The target is an acetyltransferase from the Terrabacteria group, shown here as a sequence that may be one domain of the protein: MSPQIVTTLEGLTPAQLGGFFEGWPTPPSPETLHRMLCGSYRIALAMENEQVVGFAQAISDGVLTAFIPSLEVRPEWRGQGLGSRLMDTLLDQLAHLYAVDLCCDDNLIPFYERLGMQRGNAMVRRNYARQSGAR
The binder is a nanobody, numbered sequentially along the chain shown, and the first parent sequence is: QVQLVESGGRLVQTGGSLRLSCAASGDTSSIRAMGWFRQAPGKEREFVAAIEWKSGNTYYADSVAGRFTISRDNAKNTVALQMNSLKPEDTAIYYCAADVSLFPSSGKYYWGQGTQVTVSS

Co-folded model of the target and the binder:
Amino acid sequence: MSPQIVTTLEGLTPAQLGGFFEGWPTPPSPETLHRMLCGSYRIALAMENEQVVGFAQAISDGVLTAFIPSLEVRPEWRGQGLGSRLMDTLLDQLAHLYAVDLCCDDNLIPFYERLGMQRGNAMVRRNYARQSGAR
Amino acid sequence: QVQLVESGGRLVQTGGSLRLSCAASGDTSSIRAMGWFRQAPGKEREFVAAIEWKSGNTYYADSVAGRFTISRDNAKNTVALQMNSLKPEDTAIYYCAADVSLFPSSGKYYWGQGTQVTVSS
Repeated sequence: MSPQIVTTLEGLTPAQLGGFFEGWPTPPSPETLHRMLCGSYRIALAMENEQVVGFAQAISDGVLTAFIPSLEVRPEWRGQGLGSRLMDTLLDQLAHLYAVDLCCDDNLIPFYERLGMQRGNAMVRRNYARQSGAR
Repeated sequence: QVQLVESGGRLVQTGGSLRLSCAASGDTSSIRAMGWFRQAPGKEREFVAAIEWKSGNTYYADSVAGRFTISRDNAKNTVALQMNSLKPEDTAIYYCAADVSLFPSSGKYYWGQGTQVTVSS
């Protein structure tokens, strides 16, 4: 059975958002992740047994461009094509925009190229005191 | 692969100073930033300070701002944490960390084994 993918936050609570950001030294809490999703332009959520087991998020001006800061799949659900399904659902919701960009590490470039994206260059800046996103 | 070795942790009195050091070796060309985290007994690991490798920009937790200074020596692949005006609540195991992630979603960090800092009253 494959998780169902939905595009709405209706009825979603922080209790449904555990288990993400594996390996982060100071990860966002489920409460903070909920706030991140509420602030997104478009989302895709993979649902299993009323838990979110994967998500993708886009931020945008709604006019010209979107950026995709996150694609997350719980470790136990990786390797089953769920990341591609989340991205397909998210990108379909962004088809009216001129540009959809993201950044990824080198090992994920083939994954995004299979989704029709092209490699480019990025400039990054990180405030390491704010990794968790806590208020 | 990156290996990190910390040194300098010891017992000091309240109000004292201490300097921690961390040397990085291995594939150090991928290091974007280095920094320090700490973990006190019964508490979660928390951010202390970081320095970006190329820019030299520094970042501090509110609890240590103005008392601690992070610095780097790119030629030796080392970072140091100068800790002044130490308080008992600074007691913790201090971990050196290196961020090698090109993008935040990867979360790839390397960690040292930690060095104990104890601040007595």
All the structures here, and every change in binding, were predicted by computation rather than measured.

How would binding to the target shift if the binder took on S29L + W53V? S29 sits in CDR1 and W53 in CDR2.

Prediction: It would probably not shift. Neither residue has a steady contact with the target in the parent sequence, and neither replacement gains one. Elsewhere, the backbone hydrogen bond from the binder's F103 to the target's D105 disappears from the model, with no clear effect on the predicted ranking. Side chains that don't reach the target probably have little to offer it directly. The parent sequence stays as it was.

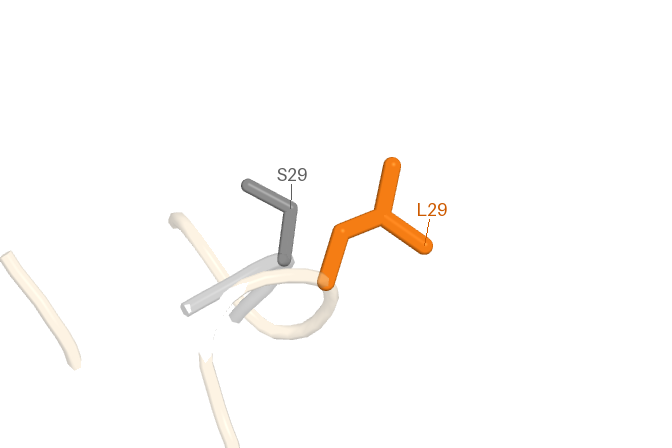
Close-up of S29L, with the old side chain in gray and the new one in orange; no target residue (these are drawn in blue) is close enough to appear. Here and below, any dashes link polar atoms that lie close in one sampled model; the description keeps to bonds found in a majority of the models.

May I ask you to tell me whether the F103L + S105D mutant binds the target less or more avidly than the parent sequence? Both positions are in CDR3.

Prediction: Less avidly. In the parent sequence, F103 packs against the target's C103, C104 and D105, and its backbone hydrogen-bonds to D105. S105 only grazes the target's W24 and E72. The mutant's pose is too uncertain for its new contacts to be read. One possible reason is that leucine gives up the aromatic ring while aspartate brings negative charge towards E72, but the two mutations come together and can't be told apart. The parent sequence is kept.

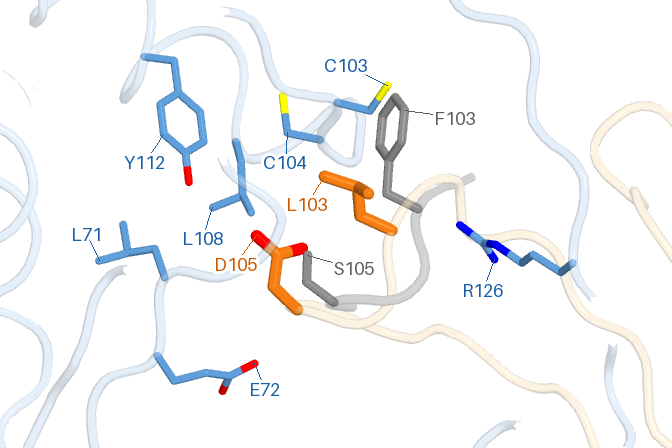
Close-up of F103L and S105D, with the target's L71, E72, C103, C104, L108, Y112 and R126.

Does L102D confer improved recognition of the target? L102 is in CDR3, close to an acidic stretch of the target.

Prediction: No; recognition is about the same. L102 holds the target's D105 and R126 through backbone hydrogen bonds, and D102 keeps both. The new side chain packs on D105, but its negative charge also lies near those of D105 and D106. The retained backbone bonds may offset that unfavorable charge. The parent sequence does not change.

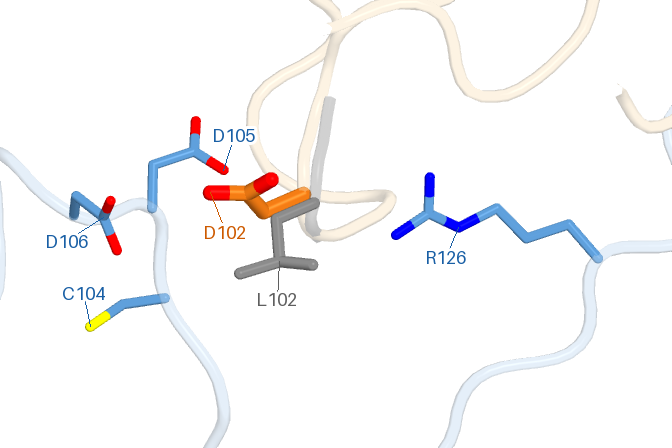
Close-up of L102D, with the target's C104, D105, D106 and R126.

How would binding to the target shift if the binder took on S101K? This is the CDR3 residue just before L102.

Prediction: It would likely weaken. S101 makes only slight contact with the target's D105 and R126. No dependable pose emerges for K101, so its contacts remain unknown. Lysine is much larger than serine, and this spot may have little room for it. The parent sequence remains in place.

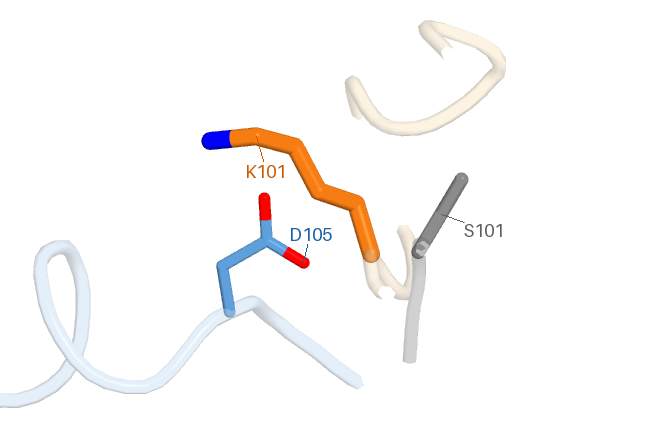
Close-up of S101K, with the target's D105.

May I ask you to tell me whether the A50Y + Y59V mutant binds the target less or more avidly than the parent sequence? These two mutations fall in or beside the CDR2 loop.

Prediction: Less avidly. A50 is a small residue packed against the target's Y128. Y59 packs on R126, N127 and Y128, and its side chain hydrogen-bonds to the backbone of R126. The mutant's contacts can't be read with confidence. Valine has no hydroxyl with which to keep that hydrogen bond, which may explain part of the predicted loss, though the added bulk at position 50 could matter as well. The parent sequence stands.

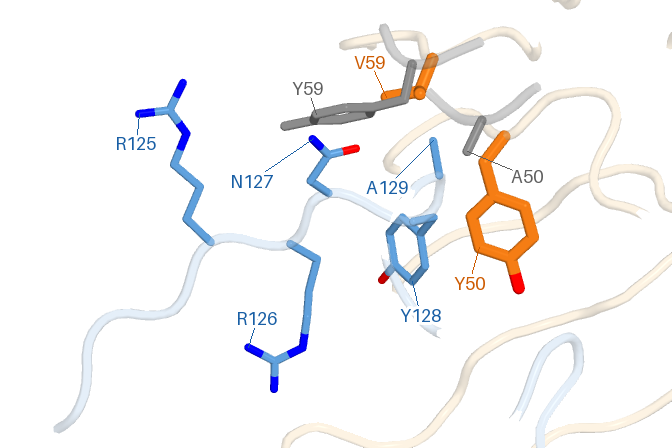
Close-up of Y59V and A50Y, with the target's R125, R126, N127, Y128 and A129.

Does Y109I confer improved recognition of the target? Y109 lies near the end of CDR3.

Prediction: No, recognition worsens. Y109 packs on the target's P25, and the model gives no trustworthy placement for I109. Isoleucine is greasy but lacks the broad, flat ring of tyrosine, so it may cover the proline less well. The parent sequence carries on unchanged.

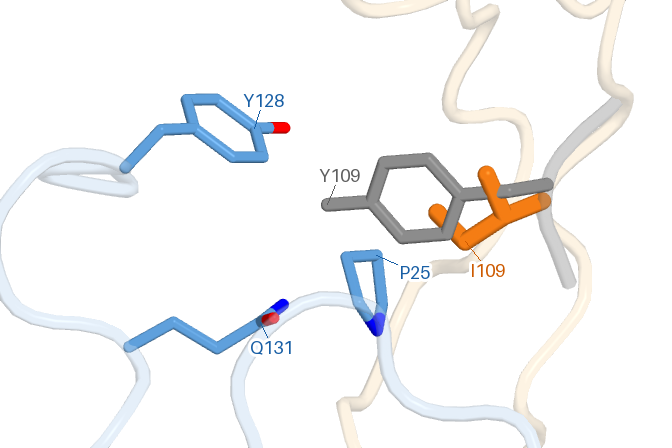
Close-up of Y109I, with the target's P25, Y128 and Q131.

How would binding to the target shift if the binder took on L102K? This is the position where aspartate was tried.

Prediction: It would probably strengthen. K102 keeps the backbone hydrogen bonds to the target's D105 and R126, and its side chain adds a salt bridge with D106. A positive charge suits this acidic patch, which likely accounts for the gain. L102K is carried forward, and the mutant becomes the new parent sequence.

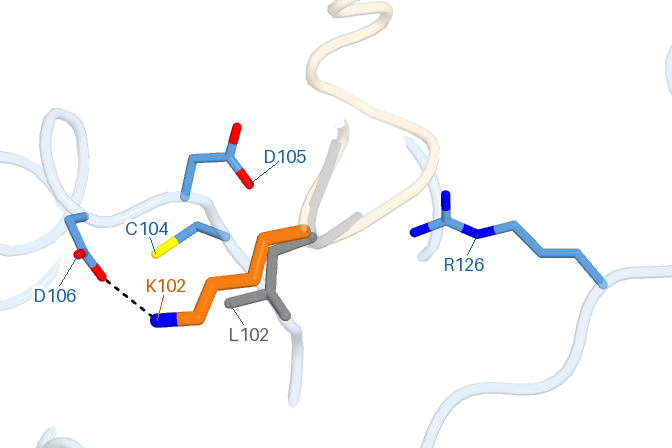
Close-up of L102K, with the target's C104, D105, D106 and R126.

May I ask you to tell me whether the A33K + D99E mutant binds the target less or more avidly than the parent sequence? A33 is in CDR1, and D99 opens CDR3.

Prediction: Far less avidly. In the parent sequence, A33 packs on the target's Y128. D99 packs there too, hydrogen-bonds to Y128 and forms a salt bridge with R126. The mutant has no pose firm enough to show what replaces these contacts. Glutamate keeps the negative charge but is longer, and lysine is far bulkier than alanine, so a poor fit is a reasonable inference. Which mutation does more harm is unknown. The parent sequence is retained.

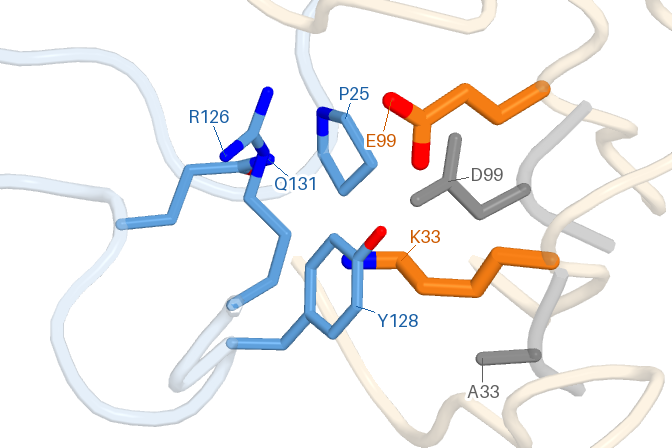
Close-up of D99E and A33K, with the target's P25, R126, Y128 and Q131.

Does D99L + S105Y confer improved recognition of the target? Both mutations are in CDR3.

Prediction: No, recognition worsens. D99's salt bridge with the target's R126 and its hydrogen bond to Y128 are lost, and L99 only brushes Y128. Y105 does better than the serine it replaces, packing on F67 and C103. The surroundings shift too: the binder's E52 now packs on Y128, while the backbone bonds from S101 and K102 to R126 vanish. Leucine has no charge to pair with R126, which may outweigh what tyrosine adds. The parent sequence is unchanged.

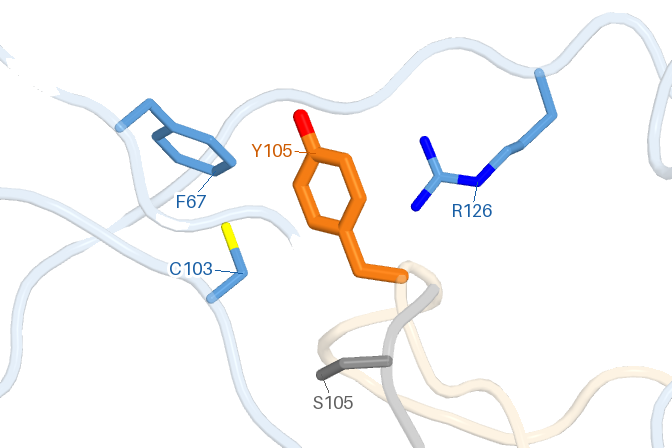
Close-up of S105Y, the old binder laid onto the new pose, with the target's F67, C103 and R126.

How would binding to the target shift if the binder took on R32Y + W53T? R32 is in CDR1 and W53 in CDR2.

Prediction: It would probably strengthen. R32 places its positive charge near that of the target's R126, whereas Y32 packs on V124 and R126. Position 53 has no steady contact before or after. The binder's E52 also gains a side-chain hydrogen bond to the backbone of R126. Relief of the like-charge clash is a likely contributor, although the two mutations are not tested apart. Both are carried forward in a new parent sequence.

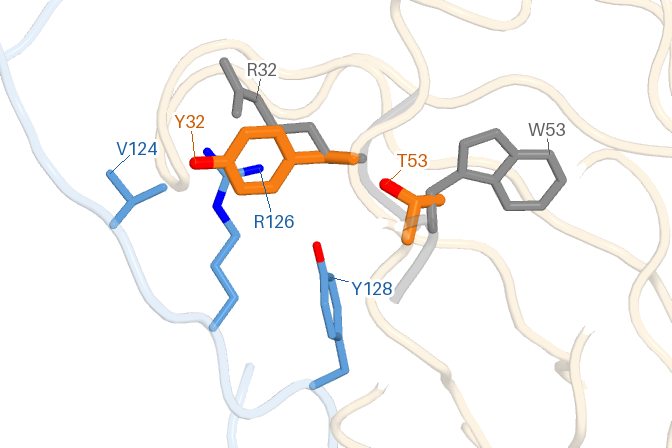
Close-up of R32Y and W53T, with the target's V124, R126 and Y128.

May I ask you to tell me whether the Y32F mutant binds the target less or more avidly than the parent sequence? The only chemical difference is tyrosine's hydroxyl.

Prediction: About equally avidly. Y32 packs on the target's V124 and R126, while F32 keeps only the packing on R126. The aromatic ring, which both residues share, may be what matters most here. The parent sequence keeps its tyrosine.

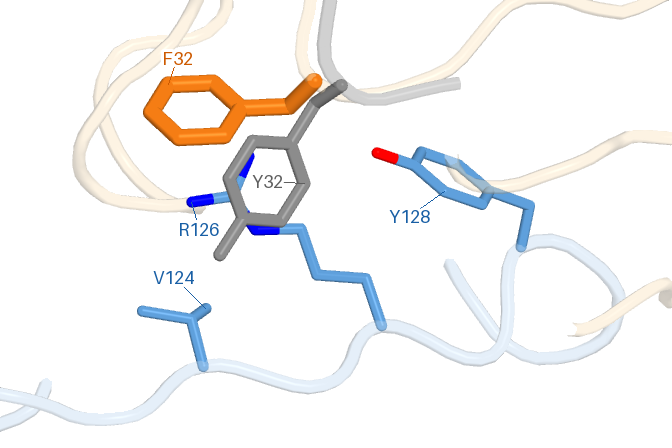
Close-up of Y32F, with the target's V124, R126 and Y128.

Does Y32R + F103R confer improved recognition of the target? One mutation is in CDR1, the other in CDR3.

Prediction: No, recognition worsens. R32 still packs on the target's V124 but again sets like charge beside R126. R103 keeps F103's packing on C103 and C104, and adds a salt bridge with E72 and a backbone hydrogen bond to R126. Meanwhile, the binder's K108 loses its salt bridge with D105. The renewed charge clash at R126 may cost more than the new contacts repay, but the pair can't be separated. The parent sequence holds.

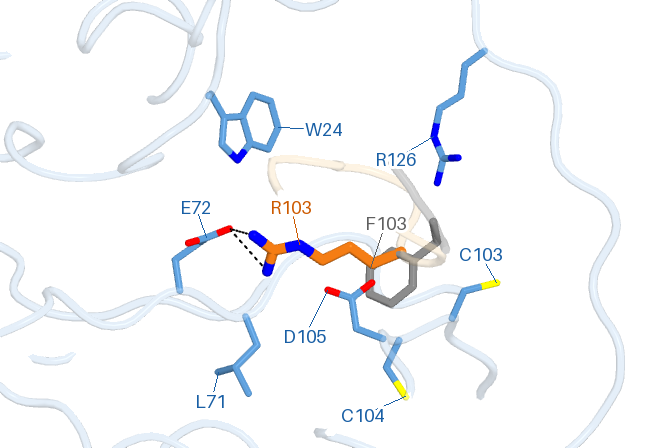
Close-up of F103R, with the target's W24, L71, E72, C103, C104, D105 and R126.

How would binding to the target shift if the binder took on D99N + F103L? Both are CDR3 positions that touch the target.

Prediction: It would likely weaken by a large margin. D99 has its salt bridge with the target's R126 and its contacts with Y128, and F103 packs on C103 and C104. The mutant's placement is too doubtful to say what survives. Asparagine is close to aspartate in size but carries no charge, so it can't form that salt bridge. Leucine may add to the predicted loss. The parent sequence is not replaced.

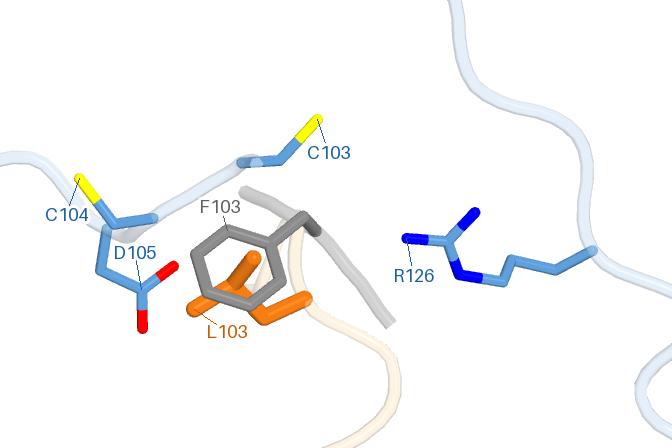
Close-up of F103L, with the target's C103, C104, D105 and R126.

May I ask you to tell me whether the D99R + G107P mutant binds the target less or more avidly than the parent sequence? Both mutations are in CDR3, at opposite ends of the loop.

Prediction: Far less avidly. R99 merely skims the target's Y128 and Q131, with D99's salt bridge to R126 gone. P107 packs on W24, which G107 hardly reached. The binder's Y32 loses its packing on V124 and R126, and E52 trades its hydrogen bond to the backbone of R126 for packing on Y128. Arginine reverses the charge that suits R126, a probable cause of the decline. The parent sequence survives intact.

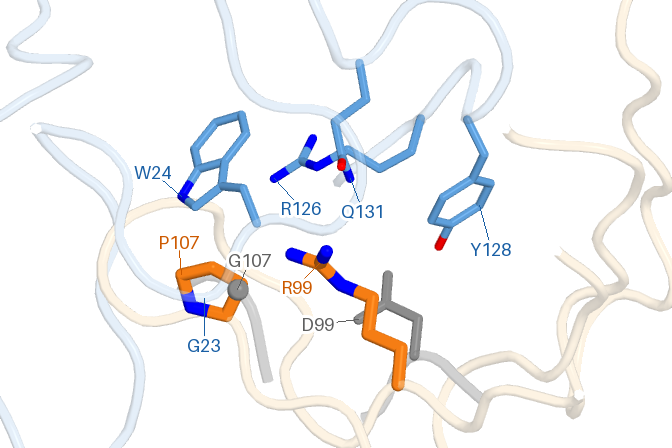
Close-up of D99R and G107P, with the target's G23, W24, R126, Y128 and Q131.

Does S101L + S105D confer improved recognition of the target? Both serines are in CDR3.

Prediction: No, recognition worsens greatly. S101 gives up its backbone hydrogen bond to the target's R126, although L101 packs on V124. D105 brings negative charge close to E72. The binder's Y32 and E52 lose their contacts with R126, and K102 loses its backbone bond to D105. New packing by the binder's R45, K108 and Y109 doesn't rescue the prediction. The like charge near E72 may contribute, but neither mutation is isolated. The parent sequence stays.

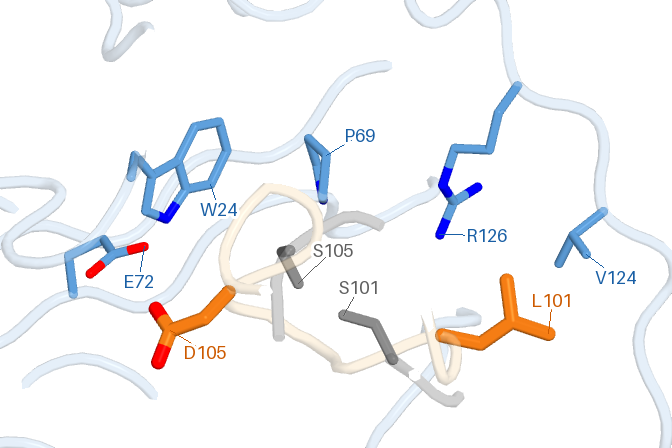
Close-up of S101L and S105D, with the target's W24, P69, E72, V124 and R126.

How would binding to the target shift if the binder took on S29F + G107P? S29 is in CDR1 and G107 in CDR3.

Prediction: It would probably strengthen. F29 finds no steady contact with the target, just like S29. P107 packs on the target's W24, where G107 made only faint contact. Some contacts are lost: E52's hydrogen bond to the backbone of R126, K102's backbone bond to D105 and K108's salt bridge with D105. Proline offers more nonpolar surface to tryptophan than glycine does, which may help, but the contacts don't fully explain the gain, and S29F can't be ruled out as a contributor. Both mutations are carried forward.

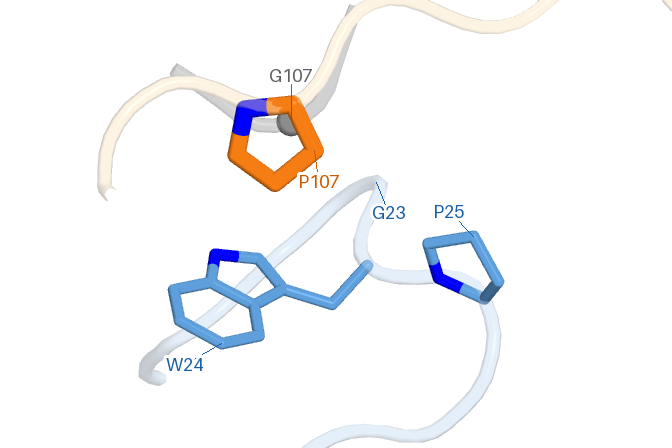
Close-up of G107P, with the target's G23, W24 and P25.

This last mutant is the best design overall. It is predicted to bind far better than the starting nanobody, with moderate confidence in its modelled interface, and it carries S29F, R32Y, W53T, L102K and G107P: QVQLVESGGRLVQTGGSLRLSCAASGDTFSIYAMGWFRQAPGKEREFVAAIETKSGNTYYADSVAGRFTISRDNAKNTVALQMNSLKPEDTAIYYCAADVSKFPSSPKYYWGQGTQVTVSS

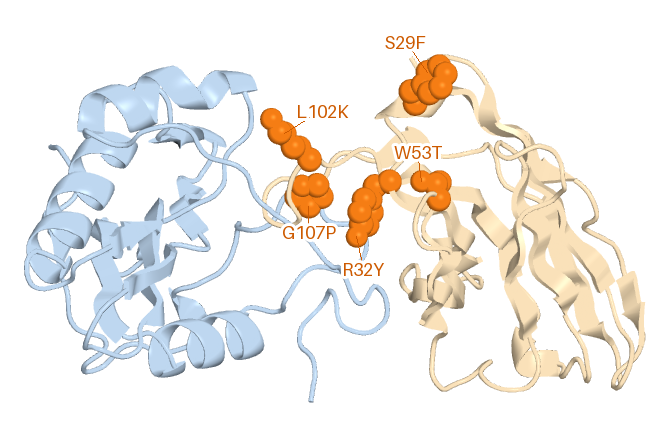
The whole final complex, target in pale blue and binder in pale orange, with the side chains that differ from the start as orange spheres.

What does this target want from a binder? The predictions favor a negative charge at position 99, specifically aspartate, facing the target's R126 and Y128: every replacement tried there ranks lower, though always alongside a second mutation. At 102 they favor lysine, whose positive charge meets D106; leucine and aspartate rank lower. At 32 they favor an aromatic ring, tyrosine or phenylalanine, over an arginine that crowds R126.

An aromatic residue also looks best at 103, against C103 and C104, and at 109, against P25, although the evidence at 103 comes only from paired mutations. Small residues appear to suit 33 and 50 beside Y128, and tyrosine suits 59, again with the doubt that paired mutations leave. Proline at 107 is promising against W24, but it appears in both a much weaker mutant and the best one, so its own effect is unsettled.

The predictions advise against positive charge near R126, added negative charge near E72, and large side chains at 101. Positions 29 and 53 make no steady contact, so changes there are harder to justify from the interface alone.